User: The target is a PD-(D/E)XK endonuclease-like domain-containing protein: MSIRHNCESSGCYIKKQTPDWGFLDNSFSGKIKISDMDGMVEANGHLLILEWKREGVAISDGQRIMFEKITTNSRITVYVIFGDPEYSIPKHIKIYKDGVIVNDKECAAENLKNYCTYWEKSVRELITDN

The starting antibody Fv, numbered sequentially along its heavy (H:) and light (L:) chains, is: VH: QVQLVQSGAEVVKPGASVKVSCKASGYTFILSFIHWVRQAPGQGLEWIGSIEAVFGNSNYAQKFQGRATLTVDTSISTAYMELSRLRSDDTAVYYCTRTSFLDYLLMDVWGKGTTVTVSS VL: DIVMTQTPLSLSVTPGQPASISCKSSQSLDRGDGQATLSWYLQKPGQSPQSLIYKLSNRASGVPDRFSGSGSGTDFTLKISRVEAEDVGVYYCGQATDLPRTFGSGTKVEIK

Predicted structure:
């Protein structure tokens, strides 16, 4: 879960970050529950999911399995961004596509911008590549 | 048609370096990864590494980390593999192959291979 | 590294007969929805490898339907329903689940 630590008022963070979905906890079987999503982008029917992690925090087994499954045989790509989400300072990226990690690399903000642009161009150019 | 055309055979001495090229045609080069796979005489396949054509970011098998260098020149749709400090057990055929954005798992086009012979 | 163990090392098959090649991985390659990050390649004599099957059971373009891939977890099989002369070569399995990508040692298929 990404945590915003520099909200400017005492109630700002809670009210602006996430709704309280607790009332739905029993709507799903087993350990299935509603997950937070840090960001998403849609282009040409494809979905890019952006997930922040603090530097040094590992992807949990539950998240890893989810990222593998949702990118398998789908139009979903996941960028897991490690760094400082509070100040938007990325340090490293793991990219999931087709059920595997396709990139695992140092990543500064300029690189992340380029990956986002590349993703959008890639999903849109698939239609025009004859 | 989609093609990967590799540079010609090389004979080199131990301790030297070799640089093999892989020129792509017939598709949008920056939408692909180029992988390098080698095959020693009478042996199986060994993955060396891959490079993302659009940004030049590369990954290597740990065995090759520090000896292999993958690069691209997008202006001429060409990938390169340089292997340094060559040893006799680096004698092999070196293949390039691509995967694409749509199918990161499918190596659908292969170069014909470049024979590198390390002779002492 | 994920170790891929392939059996048998060689097959001699009468034309028209089936062939089966086994591949075992040192860890699960499963990705959900009956998918796995396991591929099969054929290297015909004197040629580069070519993809036959990717994502467990998907045939690459131009690959005849006599080739089929199956399996789950750590155990995988390539089947050739009727071996033809053009199928001669070395077959490799390969995984793309983790880096580095790794391959089996190969199975040489010959015609009797």
């Amino acid at each position: 879960m990404s945590i915003r630590h520099n909200c400017e008022s005492s109630g700002c963070y809670i009210k602006k970050q996430t709704p309280d979905w607790g009332f739905l906890d029993n709507s799903f079987s087993g350990k299935i529950k509603i997950s937070d999503m840090d960001g998403m982008v849609e282009a040409n029917g494809h979905l890019l999911i952006l997930e922040w992690k603090r530097e040094g925090v590992a992807i949990s087994d539950g998240q890893r399995i989810m990222f593998e499954k949702i990118t398998t045989n789908s139009r979903i790509t996941v960028y897991v961004i490690f760094g400082d989400p509070e100040y938007s300072i990325p340090k490293h990226i793991k990219i999931y596509k087709d059920g595997v990690i396709v990139n695992d690399k140092e990543c500064a903000a300029e690189n992340l911008k380029n990956y986002c642009t590349y993703w959008e161009k890639s999903v849109r150019e698939l239609i025009t590549d004859n | 048609q989609v093609q990967l055309v590799q540079s010609g055979a090389e004979v080199v001495k131990p301790g030297a370096s070799v640089k093999v090229s892989c020129k792509a045609s017939g598709y949008t080069f920056i939408l692909s990864f180029i992988h390098w796979v080698r095959q020693a005489p009478g042996q199986g396949l060994e993955w060396i590494g891959s490079i993302e054509a659009v940004f030049g970011n590369s990954n290597y098998a740990q065995k090759f980390q520090g000896r292999a260098t993958l690069t691209v020149d997008t202006s001429i749709s060409t990938a390169y593999m340089e292997l340094s400090r060559l040893r006799s057990d680096d004698t092999a055929v070196y293949y390039c192959t691509r995967t694409s954005f749509l199918d990161y798992l499918l190596m659908d086009v292969w170069g014909k291979g470049t024979t590198v012979t390390v002779s002492s | 590294d994920i170790v891929m163990t392939q059996t048998p090392l060689s097959l001699s098959v009468t034309p028209g007969q089936p062939a089966s090649i086994s591949c075992k991985s040192s860890q699960s390659l499963d990705r959900g929805d009956g998918q796995a990050t396991l591929s099969w390649y054929l290297q015909k004599p004197g040629q580069s490898p070519q993809s036959l099957i990717y994502k467990l059971s998907n045939r690459a373009s131009g690959v005849p339907d006599r080739f089929s891939g199956s399996g789950s977890g750590t155990d995988f099989t390539l089947k050739i329903s009727r071996v033809e002369a053009e199928d001669v070569g070395v077959y490799y399995c390969g995984q793309a689940t983790d880096l580095p990508r790794t391959f089996g040692s190969g199975t040489k298929v010959e015609i009797k």

Model: No binder here has been made or tested, so every structure and binding effect is a prediction.

User: In the first trial, do H:N59→F and H:F101→M strengthen the hold on the target? H:N59 grazes target V102 and D104, and H:F101 rests against W119.

Model: No, predicted binding gets far weaker. The variant has no reliable pose, so contacts cannot explain why. The start remains the reference.

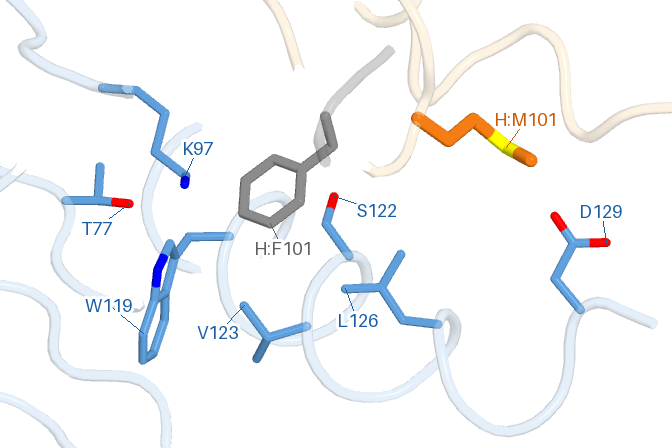
H:F101→M, overlaid on the reference pose near target W119 and S122, with the old side chain gray, the new orange and the target blue. The close-ups each come from a single predicted structure, whose polar contacts are dashed; only those that persist from model to model count as bonds in the text.

User: H:F55, in CDR-H2, lies against the target helix at N114, Y115 and Y118. Does H:F55→E leave the target bound more firmly?

Model: Yes, more firmly in the prediction, making this the reference. The glutamate hydrogen-bonds to N111 and N114, its backbone bonds to K105, and it still contacts Y115. Some neighboring hydrogen bonds disappear, but this polar patch probably suits a carboxylate better than a phenyl ring.

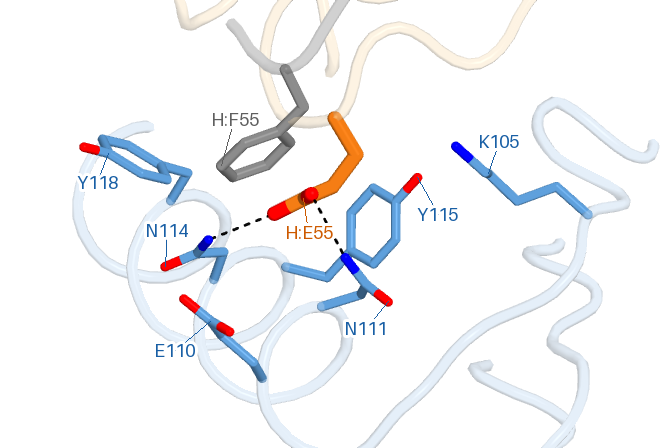
H:F55→E beside target K105, N111, N114 and Y115.

User: Do H:Y104→F and L:T37→L undermine what the reference does well? H:Y104, in CDR-H3, covers V100 and V102 and bonds to D98 through its backbone; L:T37 only brushes D98 and V100.

Model: Yes, they are predicted to undermine it severely, and no trustworthy pose emerges. Either the missing hydroxyl or the bulkier leucine could be responsible.

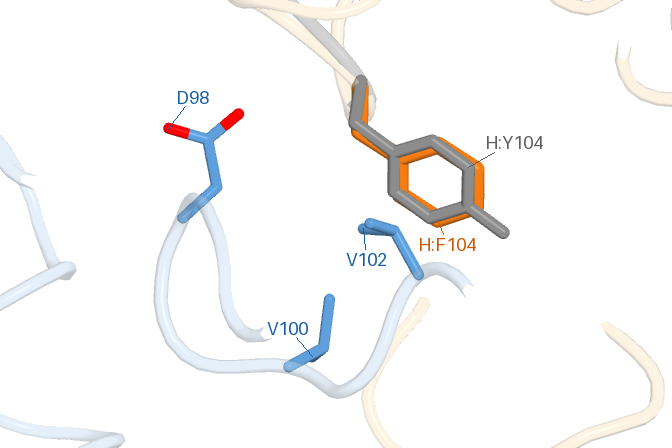
H:Y104→F beside target D98, V100 and V102.

User: L:R31, in CDR-L1, makes a salt bridge with E68 and a backbone hydrogen bond to T72, and leans on T72 and G99. How does L:R31→S bind compared with the reference?

Model: It is predicted to bind far more weakly. Its placement is uncertain, but a short, neutral serine presumably cannot replace arginine's reach and charge.

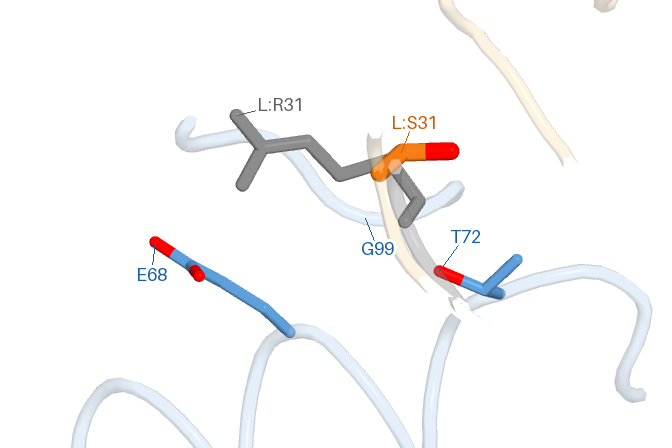
L:R31→S beside target E68, T72 and G99.

User: Could H:V54→L with L:D33→E weaken the interaction? H:V54 touches N114, Y115 and Y118, while L:D33 has no consistent contact.

Model: Unlikely; the pair is expected to strengthen it and joins the reference. Leucine sits against Y115 and Y118, L:E33 still lacks a stable partner, and H:E52 regains a hydrogen bond to N103. A larger hydrophobic side chain may fit the tyrosines better, though neither substitution is tried alone.

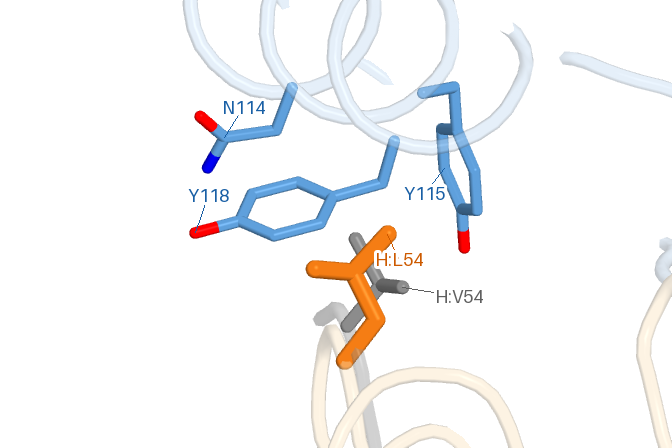
H:V54→L beside target N114, Y115 and Y118.

User: L:T37 now rests on V100, and L:P100 makes no lasting contact. Do L:T37→I and L:P100→T render the binder less effective?

Model: No, it is modelled as more effective, and both carry forward. Isoleucine stays on V100, and L:T100 has no regular partner. H:L105 gains contact with V100, L:L99 with I101, and the H:L102 backbone bonds to K97. Isoleucine plausibly completes a hydrophobic cluster, while removing proline may reshape CDR-L3.

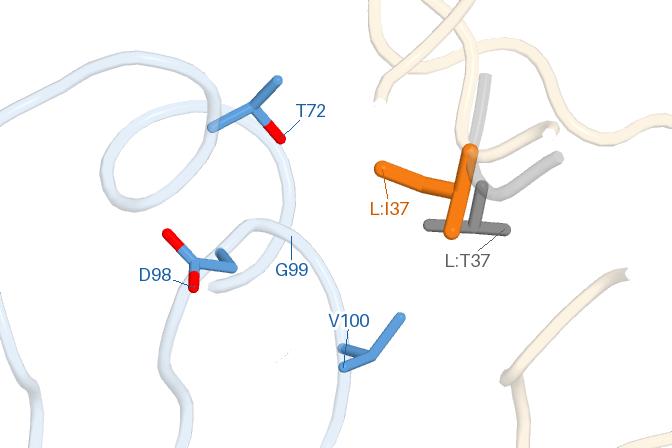
L:T37→I beside target D98, G99 and V100.

User: Do H:Y104→N and L:I37→T strengthen the hold? Both original residues contact V100, and the tyrosine also engages D98 and V102.

Model: No, computed binding gets weaker. Asparagine keeps only V102, threonine hardly reaches V100, and H:L105 loses V100 too. Smaller, polar side chains probably leave that valine poorly covered.

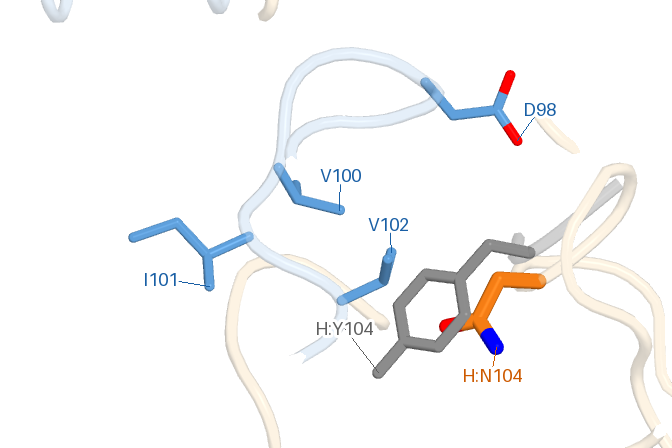
H:Y104→N beside target D98, V100 and V102.

User: Does H:Y104→R alone, replacing that same tyrosine on D98, V100 and V102, leave the target bound more firmly?

Model: No, much less firmly by prediction. Arginine touches V102 and hydrogen-bonds to its backbone and to N103, but gives up D98 and V100. The new bonds apparently cannot replace tyrosine's fit over the hydrophobic strand.

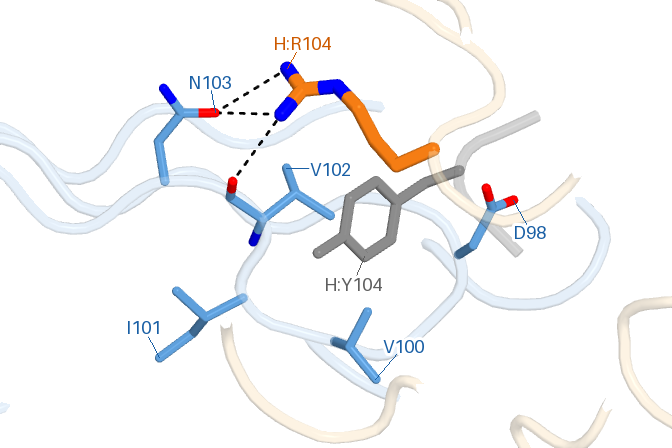
H:Y104→R beside target V100, V102 and N103.

User: In CDR-L3, L:D98 skims I101 and L:L99 lies along I101 to D104. Do L:D98→H and L:L99→I undermine the reference?

Model: Yes, predicted binding falls. Histidine contacts I101 and hydrogen-bonds to D104, while isoleucine keeps leucine's partners and adds a backbone bond with I101. However, the heavy chain loses hydrogen bonds to E125, N103 and K97, so the local gains may come at the cost of the wider fit.

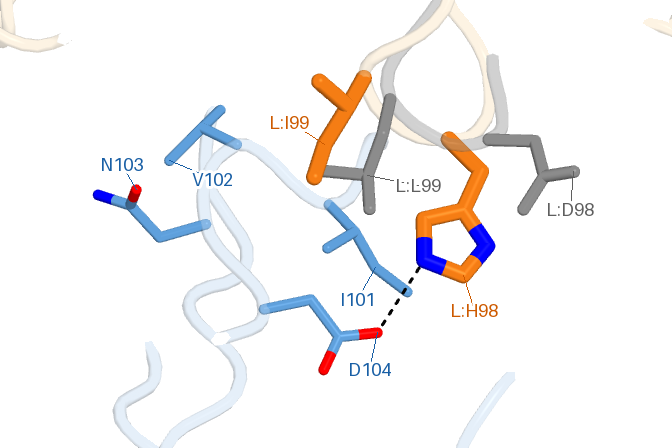
L:D98→H and L:L99→I beside target I101, V102, N103 and D104.

User: H:T28 hydrogen-bonds to E125, and H:D103 sits near the like-charged target D98. How does the variant with H:T28→K and H:D103→H compare?

Model: It is predicted to bind about as well as the reference, which stays unchanged. Lysine loses E125 and only grazes D129; histidine removes the like-charge pairing but scarcely touches D98. Gains and losses may cancel.

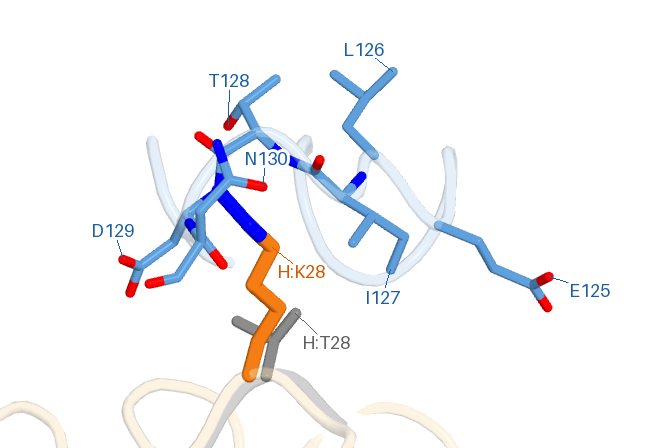
H:T28→K beside target E125 and D129.

User: Could H:E52→L with H:L102→M weaken the interaction? H:E52 hydrogen-bonds to N103 and Y115; H:L102 contacts S122 and V123, with a backbone bond to K97.

Model: Yes, it likely weakens in the model. Methionine keeps those contacts and adds target H46, but H:L52 cannot form glutamate's hydrogen bonds. That loss is the likelier cause, though the pair leaves it unproven.

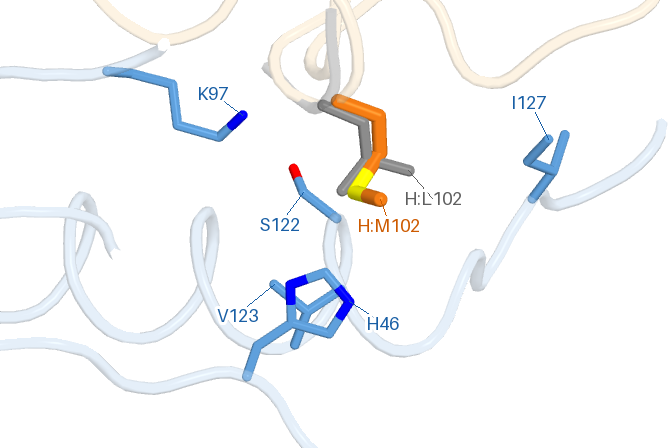
H:L102→M beside target H46, K97, S122 and V123.

User: L:R31 now lies against E68, T72 and G99, with its E68 salt bridge and a bond to the G99 backbone. Does L:R31→K render the binder less effective?

Model: Yes, less effective in the prediction. Lysine keeps both polar interactions but no longer packs against E68 or T72, and L:K55 loses its salt bridge with D98. Together with the serine result, this suggests arginine's broad guanidinium group matters beyond its charge.

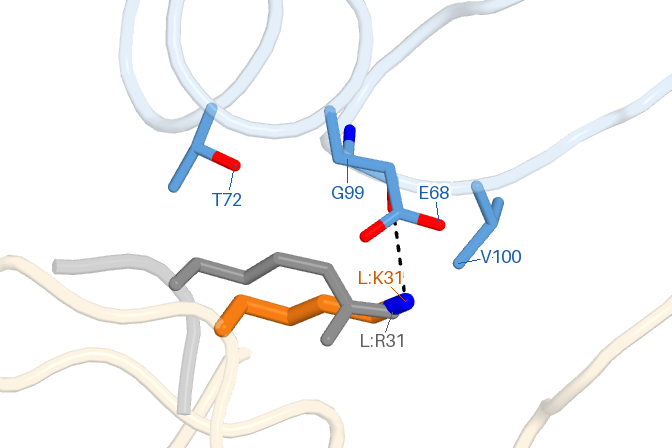
L:R31→K beside target E68, T72 and G99.

User: Do H:E52→Y and L:G32→S strengthen the hold? The glutamate bonds to N103 and Y115, and the glycine just brushes K69.

Model: No, predicted binding gets much weaker. Serine bonds to the K69 backbone and touches T72, but tyrosine merely rests on Y115, without either hydrogen bond. Losing glutamate may again be costly, although replacing glycine could also strain CDR-L1.

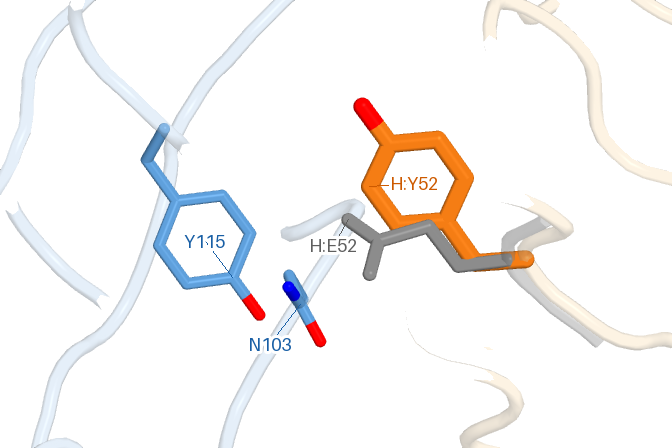
H:E52→Y beside target N103 and Y115.

User: L:I37 sits on V100. Does L:I37→E leave the target bound more firmly?

Model: No, far less firmly as modelled. Glutamate still touches V100, but CDR-H3 loses contacts with V100, K97 and S122. A negative charge is probably unwelcome against valine and near target D98.

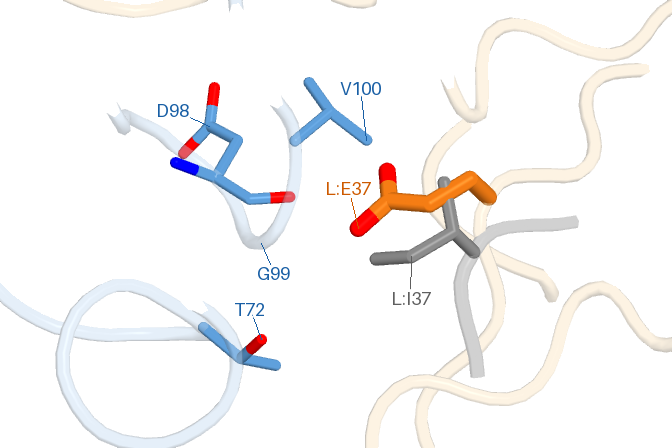
L:I37→E beside target D98, G99 and V100.

User: Which design is best overall, and what does this target want?

Model: The best carries H:V54→L, H:F55→E, L:D33→E, L:T37→I and L:P100→T. It is predicted to bind far better than the start, with a confidently modelled interface: VH: QVQLVQSGAEVVKPGASVKVSCKASGYTFILSFIHWVRQAPGQGLEWIGSIEALEGNSNYAQKFQGRATLTVDTSISTAYMELSRLRSDDTAVYYCTRTSFLDYLLMDVWGKGTTVTVSS VL: DIVMTQTPLSLSVTPGQPASISCKSSQSLDRGEGQAILSWYLQKPGQSPQSLIYKLSNRASGVPDRFSGSGSGTDFTLKISRVEAEDVGVYYCGQATDLTRTFGSGTKVEIK

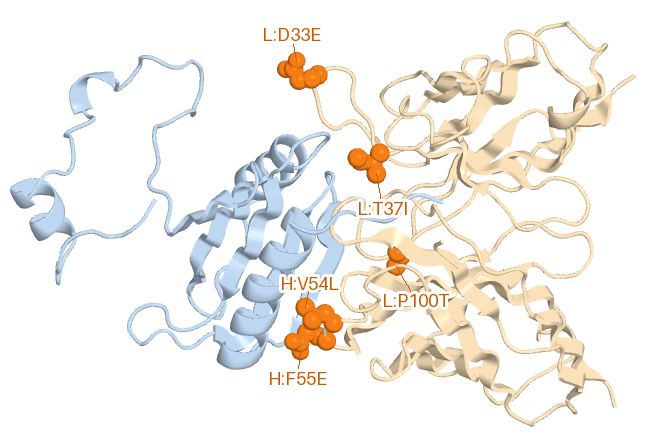
The final complex, with the target pale blue, the binder pale orange and side chains that differ from the start as orange spheres.

The predictions favor hydrophobic cover for the target strand around V100 and V102, supplied by H:Y104, H:L105, L:I37 and L:L99. On the helix, they favor H:L54 against Y115 and Y118, flanked by glutamates: H:E52 bonding to N103 and Y115, and H:E55 bonding to N111 and N114 and pairing with K105. At E68, T72 and G99, they favor arginine at L:31.

They argue against charged side chains at L:37 or H:104, and against exchanging L:R31 even for lysine. Less certainly, since the evidence comes from paired substitutions, they disfavor removing the H:Y104 hydroxyl or the H:E52 carboxylate. Extra local contacts do not appear to pay when established ones are lost elsewhere.